# Side-chain choices in a minibinder for a peptidase M15C domain protein

The target is a peptidase M15C domain-containing protein from Mycobacteriales.

Target sequence: MTENGWPQVGRAACVNPVVPGTDGARPEVRAGDAATILIAWCAWWHVNVRAIDTYWPRDYWGWSATNDVWNSNHLSGTAVDLNASELPWQRWTMSDDEIAVIEHGLRLFEGTIFWGGHWDRVDQMHSQLALPEGDSRIGEFAERLNNGHLGIYGPPPAEADNDPLWDAVVDQLRGTA

Starting minibinder sequence: MRRLYRARDELLARLAGQGLRRAFVIALRFMINEFYRAVERQAREQGIDPDEVDVPPEDIMEKFLKRLRLFTRQWRALE

Predicted complex (target, then binder):
């Protein structure tokens, strides 16, 4: 069992779906409800916190076969590191505003996600499942996400469906620079 | 960079005056900041003065629009 109560797995038990809204970001994560929740978290983070698909080589990770930490949740495919190039381990580099948005996201995810910024030894890039395997909240929340909860999964709306405020923002950006 | 980032600051000020939820405005600011940084970086990679860019590169605009549509859907789902 890794730290959050999930058994360690090999790569064959993992999937790497494209994170919605990205240009092909595909962290490896434990298949099933774990992937549903973690990929949704990556998508929410990408849209609301920082884009995760801007570096080559990639600076995001999920599952790993080995880890220097013996019970790392990366070994069970239940953790992701995002924006590793910009978010050094053991240091705060995020603004208070960025932290506030993350805290809002954590509340929206209803306790299914733990963020490494809350550790005493801060790891700003790290997020993981907060609940163990077999907790009914995992399957219940994953089902809701798949049914459109939080607006994460599903096709993006057409541009014509945007709020008029967004039309004005887009027009200003097109006339910027 | 003063012209490019002055345009950003004017947009952010206009958005702040719209009476939007604080967390929503904060997250939108991150996308707008990333947009202007992407414009600057691409200009510099091409040897162009970022303050001379009149029209944002189409690939940068398309990526921003993709994120904006998802952002809008996600925040509307909270209503």

All structures and binding effects described here are computed predictions, and none is a measurement.

## Polar contacts around helix 3

The first mutant is R22N+R76N. In the starting binder, our first incumbent, Arg22 on helix 2 forms a salt bridge with target Asp97. Arg76 on helix 3 pairs with target Asp163 and hydrogen-bonds to the backbone of Asp161.

With R22N+R76N, the binder is predicted to grip the target about as well as before, so the incumbent stays. Neither asparagine finds a steady partner, while binder Ala23 gains contact with target His104. These salt bridges seem dispensable, although the mutations could offset each other.

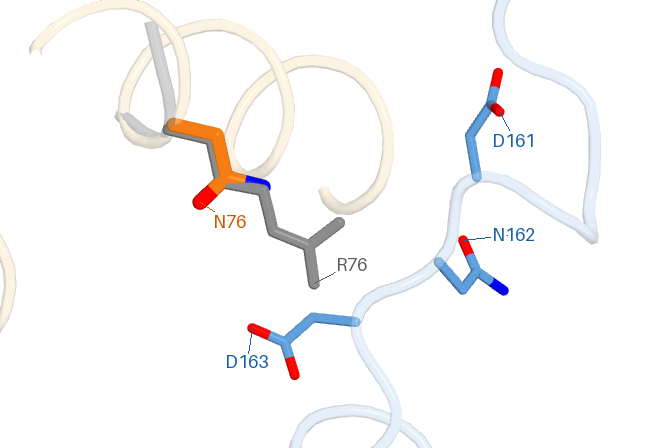
R76N beside target Asp161, Asn162 and Asp163, with the old side chain gray, the new one orange and target residues blue. Here and below, any dashes link polar atoms that lie close in one sampled model; the description keeps to bonds found in a majority of the models.

Next comes D54Y+R67H. Binder Asp54, in a loop, only grazes the target's last residues, Arg174 to Ala177. Arg67 on helix 3 hydrogen-bonds to the backbone of target His46 and Val47 and lies against His46 and Ala51.

The binder with D54Y+R67H is expected to bind far less avidly than the incumbent. The mutant cannot be placed reliably on the target. Losing the arginine's hydrogen bonds is a plausible cause, but neither mutation is tested alone.

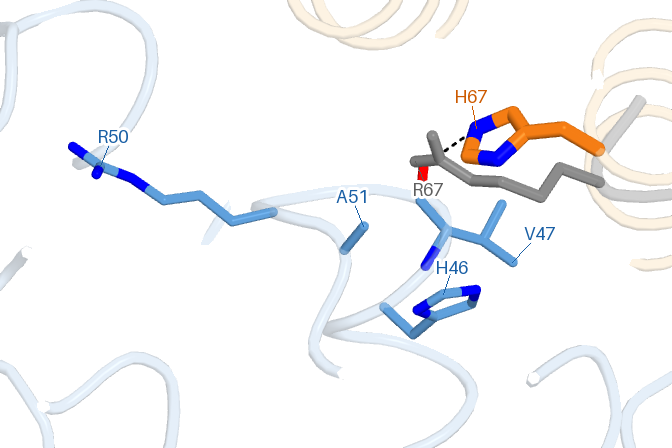
R67H with target His46, Val47, Arg50 and Ala51.

R76V changes only the binder arginine that reaches target Asp161 and Asp163.

In this mutant, the modelled hold on the target is weaker. Val76 makes no lasting contact, and binder Lys66 loses its hydrogen bond to target Thr22, though binder Leu15 gains target Val169. The earlier asparagine also gives up the salt bridge, so valine itself may be the difficulty: it is β-branched and hydrophobic, at a helical position facing acidic residues.

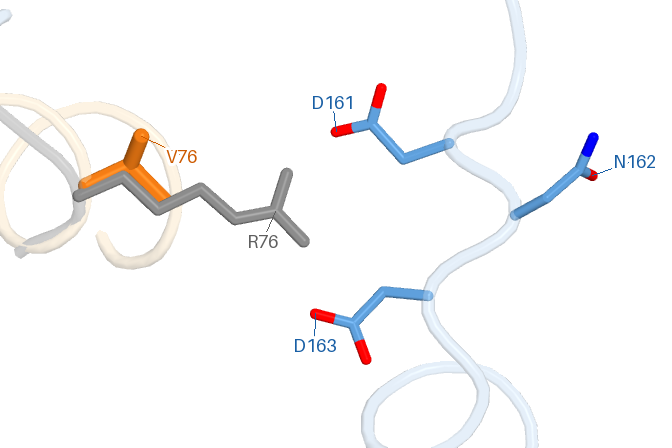
R76V near target Asp161, Asn162 and Asp163.

## The surface around target Val49

F30R puts a charge on binder helix 2, where Phe30 rests against target Val49, Asp97, Glu98 and Val101.

The computed verdict on F30R is neutral, and the incumbent stays. Arg30 forms a salt bridge with target Glu98 and a hydrogen bond to the backbone of Val49, but sits near the positive Arg50. Repulsion and lost hydrophobic packing may cancel the polar gains.

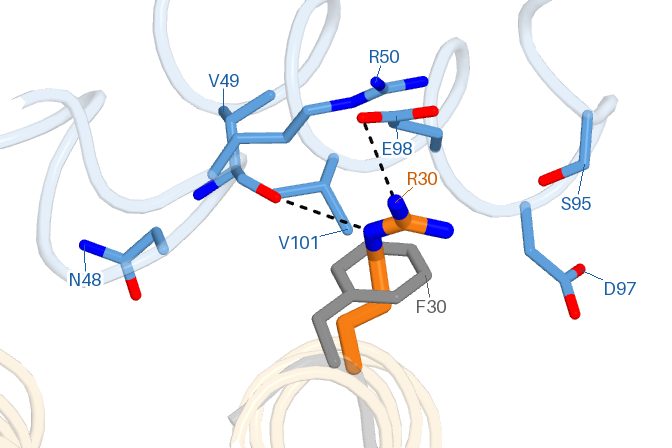
F30R among target Val49, Arg50, Asp97, Glu98 and Val101.

R67P replaces the binder arginine that bonds to the target backbone at His46 and Val47.

With R67P, the binder is predicted to grip far worse, and no dependable bound arrangement emerges. Proline cannot donate those hydrogen bonds and tends to disrupt helices, so either effect could be responsible.

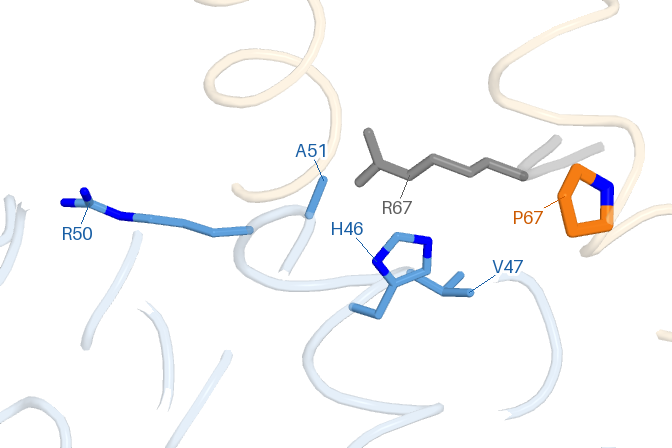
R67P laid onto the earlier design's pose, with target His46, Val47, Arg50 and Ala51.

F30L exchanges the binder's ring against target Val49, Asp97, Glu98 and Val101 for a smaller aliphatic side chain.

The binder with F30L is expected to bind far more avidly than the incumbent, and takes its place. Leu30 keeps the packing against target Asp97, Glu98 and Val101. Binder Ala23 gains target His104, while binder Arg22 loses its salt bridge. Leucine probably fits this site more comfortably, letting helix 2 settle against the target.

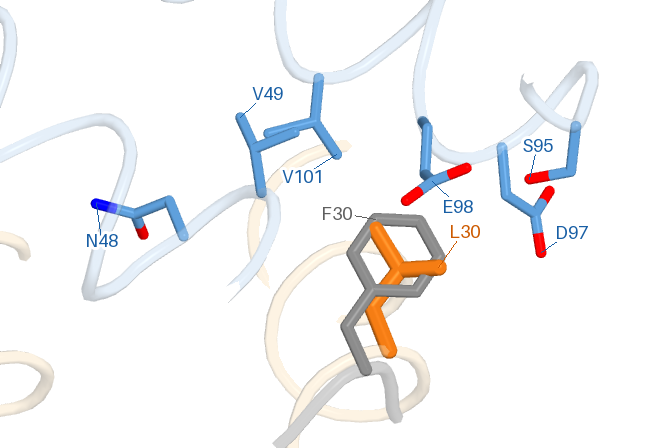
F30L among target Val49, Asp97, Glu98 and Val101.

## The surfaces near target Leu165 and His104

T72I+Q74I changes two polar residues on binder helix 3. Thr72 touches and hydrogen-bonds to target Trp166. Gln74 lies against target Val47 and Ile152 and hydrogen-bonds to Asn48.

In this mutant, the predicted hold is stronger, and both mutations are carried forward. Ile72 contacts target Ala160, Asp163, Leu165 and Trp166, and Ile74 contacts target Trp44 and Ile152. Binder Phe24 and Leu28 shift from target Trp166 to Leu165. Nonpolar packing seems to outweigh the lost hydrogen bonds, though neither isoleucine can be credited separately.

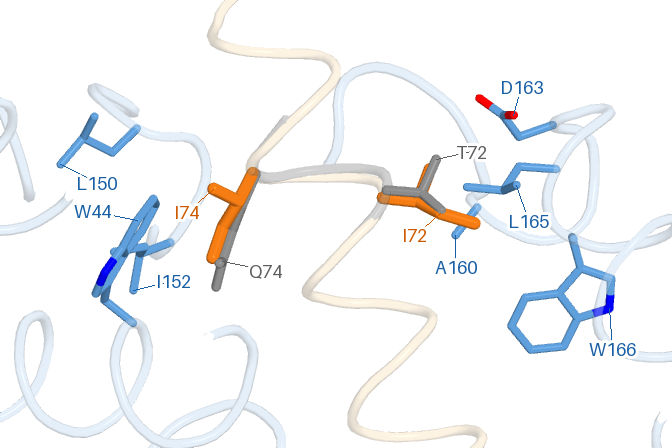
T72I+Q74I with target Trp44, Ile152, Ala160, Asp163, Leu165 and Trp166.

L20Y lies in the loop between binder helices 1 and 2, where the incumbent's Leu20 has no consistent contact with the target.

The computed verdict is a gain, and L20Y joins the incumbent. Tyr20 only brushes target Leu165, too little to explain the result. The effect may be indirect: binder Ala7 and Glu10 gain target Gln172, and binder Leu11 gains target Ala168, while helix 2 gives up some packing on target Leu165 and Leu173.

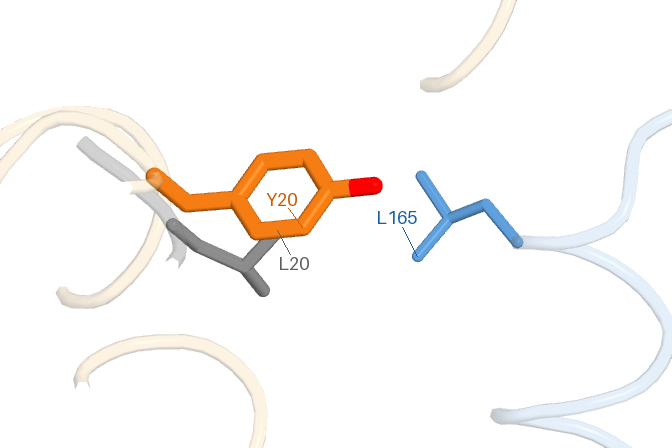
L20Y beside target Leu165.

L30W puts the largest side chain where binder Leu30 now touches target Asp97 and Glu98.

With L30W, the modelled grip is far worse. Trp30 merely skims target Val49 and Ser95, and binder Ala23 and Ala27 lose target His104 and Val101, respectively. The indole is probably too bulky for helix 2 to sit closely, which fits leucine's advantage over both phenylalanine and arginine.

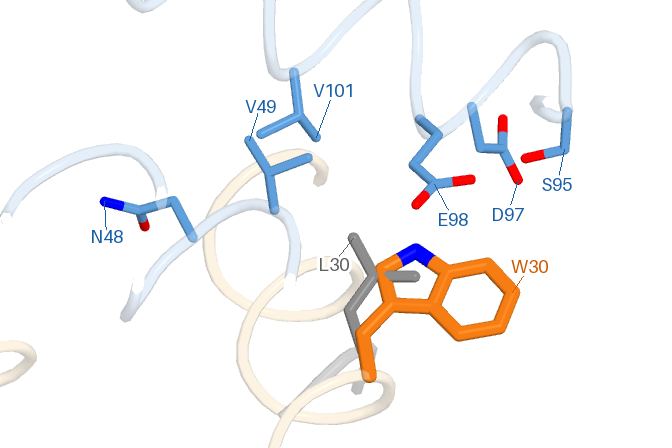
L30W among target Val49, Ser95, Asp97, Glu98 and Val101.

A23E adds an acid early in binder helix 2, where Ala23 touches target His104.

The binder with A23E is expected to bind about as avidly as the incumbent, which stays. Glu23 keeps that contact and adds a salt bridge to target Arg107. The new pair may only repay the cost of taking water away from its charges.

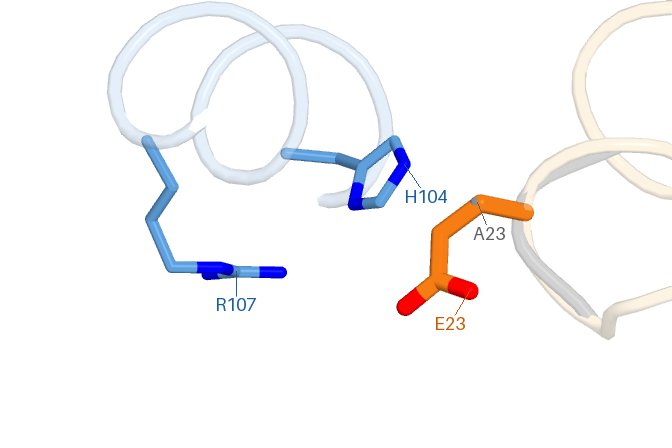
A23E with target His104 and Arg107.

## The target's Gly21 to Asp23 loop and its helical faces

L65R+K66R alters neighbours on binder helix 3. Leu65 rests on target Trp166. Lys66 lies along target Gly21 and Thr22, hydrogen-bonds to the Thr22 backbone and pairs with Asp23.

In this mutant, the predicted hold is essentially unchanged, and neither mutation is kept. Arg65 still touches target Trp166 but approaches the like charge of Arg174. Arg66 lies along the same loop without lysine's polar bonds. Arginine's long stem may preserve enough packing at both sites.

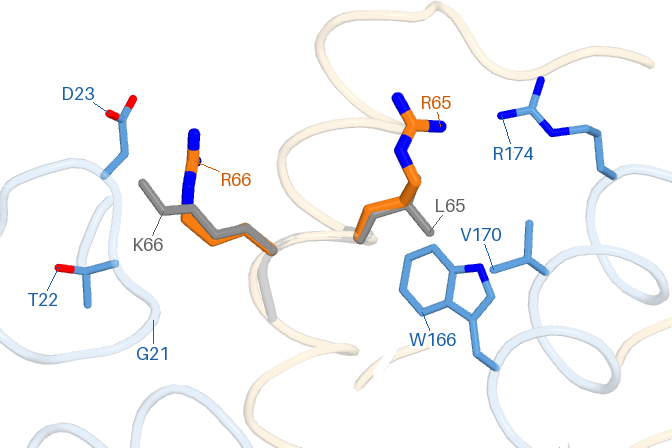
L65R+K66R with target Gly21, Thr22, Asp23, Trp166 and Arg174.

F24M replaces the ring on binder helix 2 that contacts target Leu165.

The computed verdict is neutral, so Phe24 stays. Met24 reaches the same leucine, and binder Tyr20 now settles against it too. A flexible hydrophobic side chain apparently serves as well as an aromatic one here.

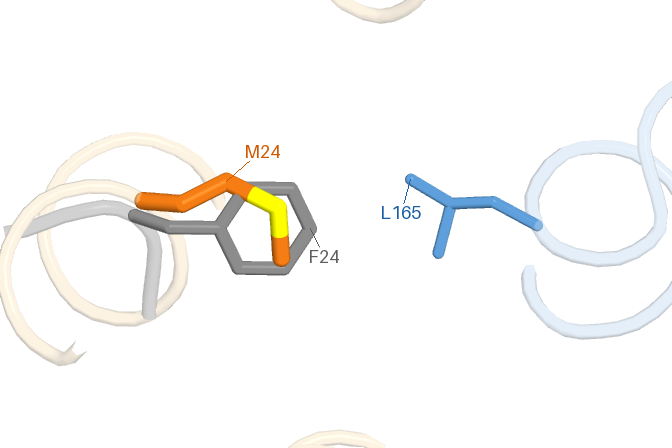
F24M beside target Leu165.

K66Q removes the charge from binder Lys66, the partner of target Gly21, Thr22 and Asp23.

With K66Q, the binder is predicted to grip about the same, and the incumbent stands. Gln66 retains the packing on target Gly21 and the backbone bond to Thr22. Neither it nor binder Lys63 forms a salt bridge with target Asp23, suggesting that pairing with this acid contributes little.

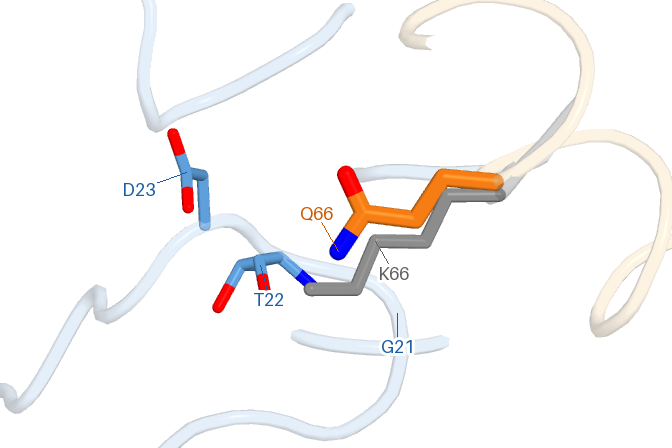
K66Q against target Gly21, Thr22 and Asp23.

I26H+W75T spans two binder helices. Ile26 on helix 2 contacts target Asp97 and Val101. Trp75 on helix 3 lies against target Trp44 and His104 and hydrogen-bonds to Asn48.

This mutant is expected to bind far less avidly than the incumbent. His26 keeps only target Asp97, Thr75 has no stable partner, and binder Ala23, Ala27 and Arg29 also lose contacts. Stripping hydrophobic packing from this region is the likely cause, but the share of each mutation is unknown.

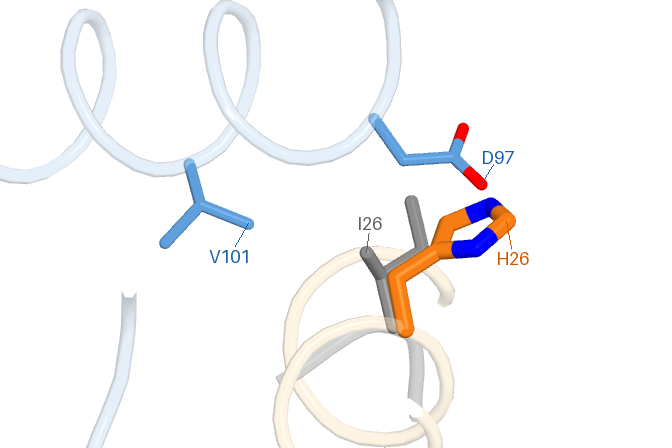
I26H with target Asp97 and Val101.

A7Q lengthens binder Ala7, which touches target Gln172 from helix 1.

In the A7Q mutant, the modelled hold is about the same, and alanine stays. Gln7 keeps the contact and adds a backbone hydrogen bond with target Gln172, while binder Leu11 loses target Ala168. Binder Glu10 and Arg14 already bond to that glutamine, so another partner may add little.

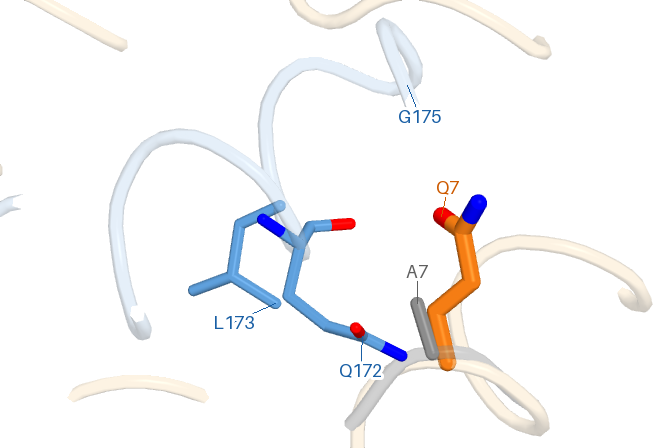
A7Q near target Gln172, Leu173 and Gly175.

K66R, now on its own, replaces the binder lysine that bonds to target Thr22 and Asp23.

The computed verdict is neutral, and lysine stays. Arg66 lies against target Gly21, Thr22 and Asp23 without the hydrogen bond or salt bridge. Taken with K66Q, this suggests that the position accepts a range of long polar side chains.

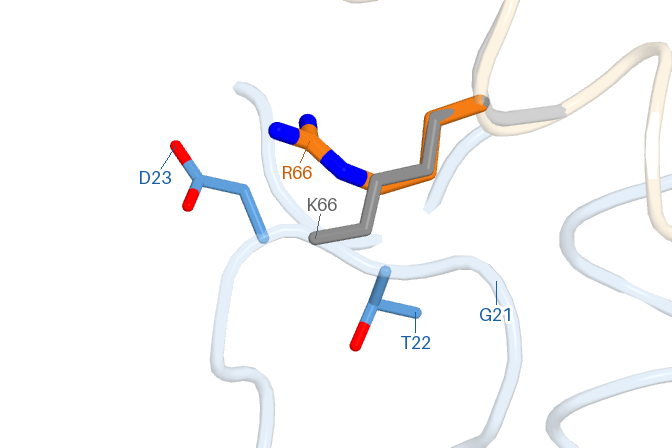
K66R against target Gly21, Thr22 and Asp23.

R67Y+R76V replaces two arginines on binder helix 3. In the incumbent, Arg67 bonds to the backbone of target His46 and touches His46 and Ala51, while Arg76 pairs with target Asp163.

With R67Y+R76V, the predicted grip is far worse, and the complex is too uncertain to read contacts from. R76V is unfavourable alone in the starting binder, so both mutations may contribute. Still, every mutant lacking Arg67 fares very poorly, which suggests that its reach to the target backbone is hard to replace.

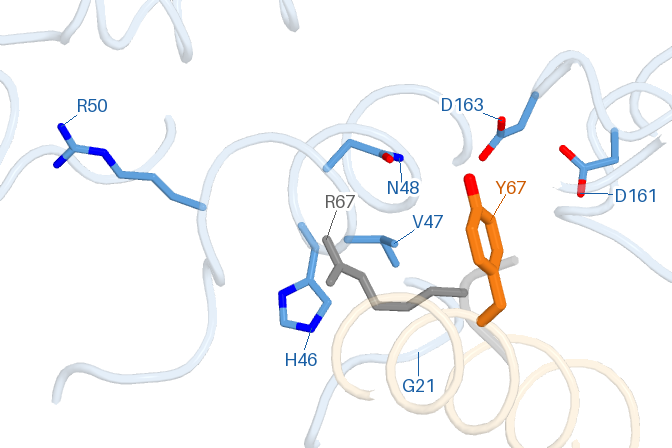
R67Y with target residues including His46, Val47, Asn48 and Arg50.

## The interface as a whole

The best design carries L20Y+F30L+T72I+Q74I and is predicted to bind far better than the start, with a confidently modelled interface.

Final sequence: MRRLYRARDELLARLAGQGYRRAFVIALRLMINEFYRAVERQAREQGIDPDEVDVPPEDIMEKFLKRLRLFIRIWRALE

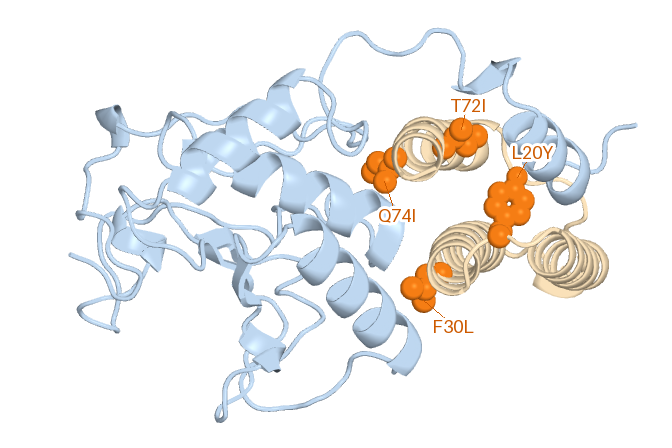
The whole final complex, with the target pale blue, the binder pale orange and side chains that differ from the start as orange spheres.

The predictions favor a medium-sized aliphatic side chain at binder position 30, against target Asp97 and Glu98, with leucine the best of those tried. On helix 3 they favor Arg67 reaching the backbone of target His46, and the pair of Ile72 and Ile74 covering target Leu165, Trp166, Trp44 and Ile152. They also favor keeping binder Ile26 and Trp75, tested only together, and placing tyrosine at loop position 20, where the benefit may be indirect.

Binder positions 7, 23, 24, 65 and 66 tolerate the substitutions tried, and the added polar bonds at 7 and 23 bring no predicted gain. The changes to avoid, by these predictions, are tryptophan at 30, valine at 76, the joint loss of Ile26 and Trp75, and replacement of Arg67. Overall, this target appears to reward well-fitted hydrophobic packing more than extra salt bridges.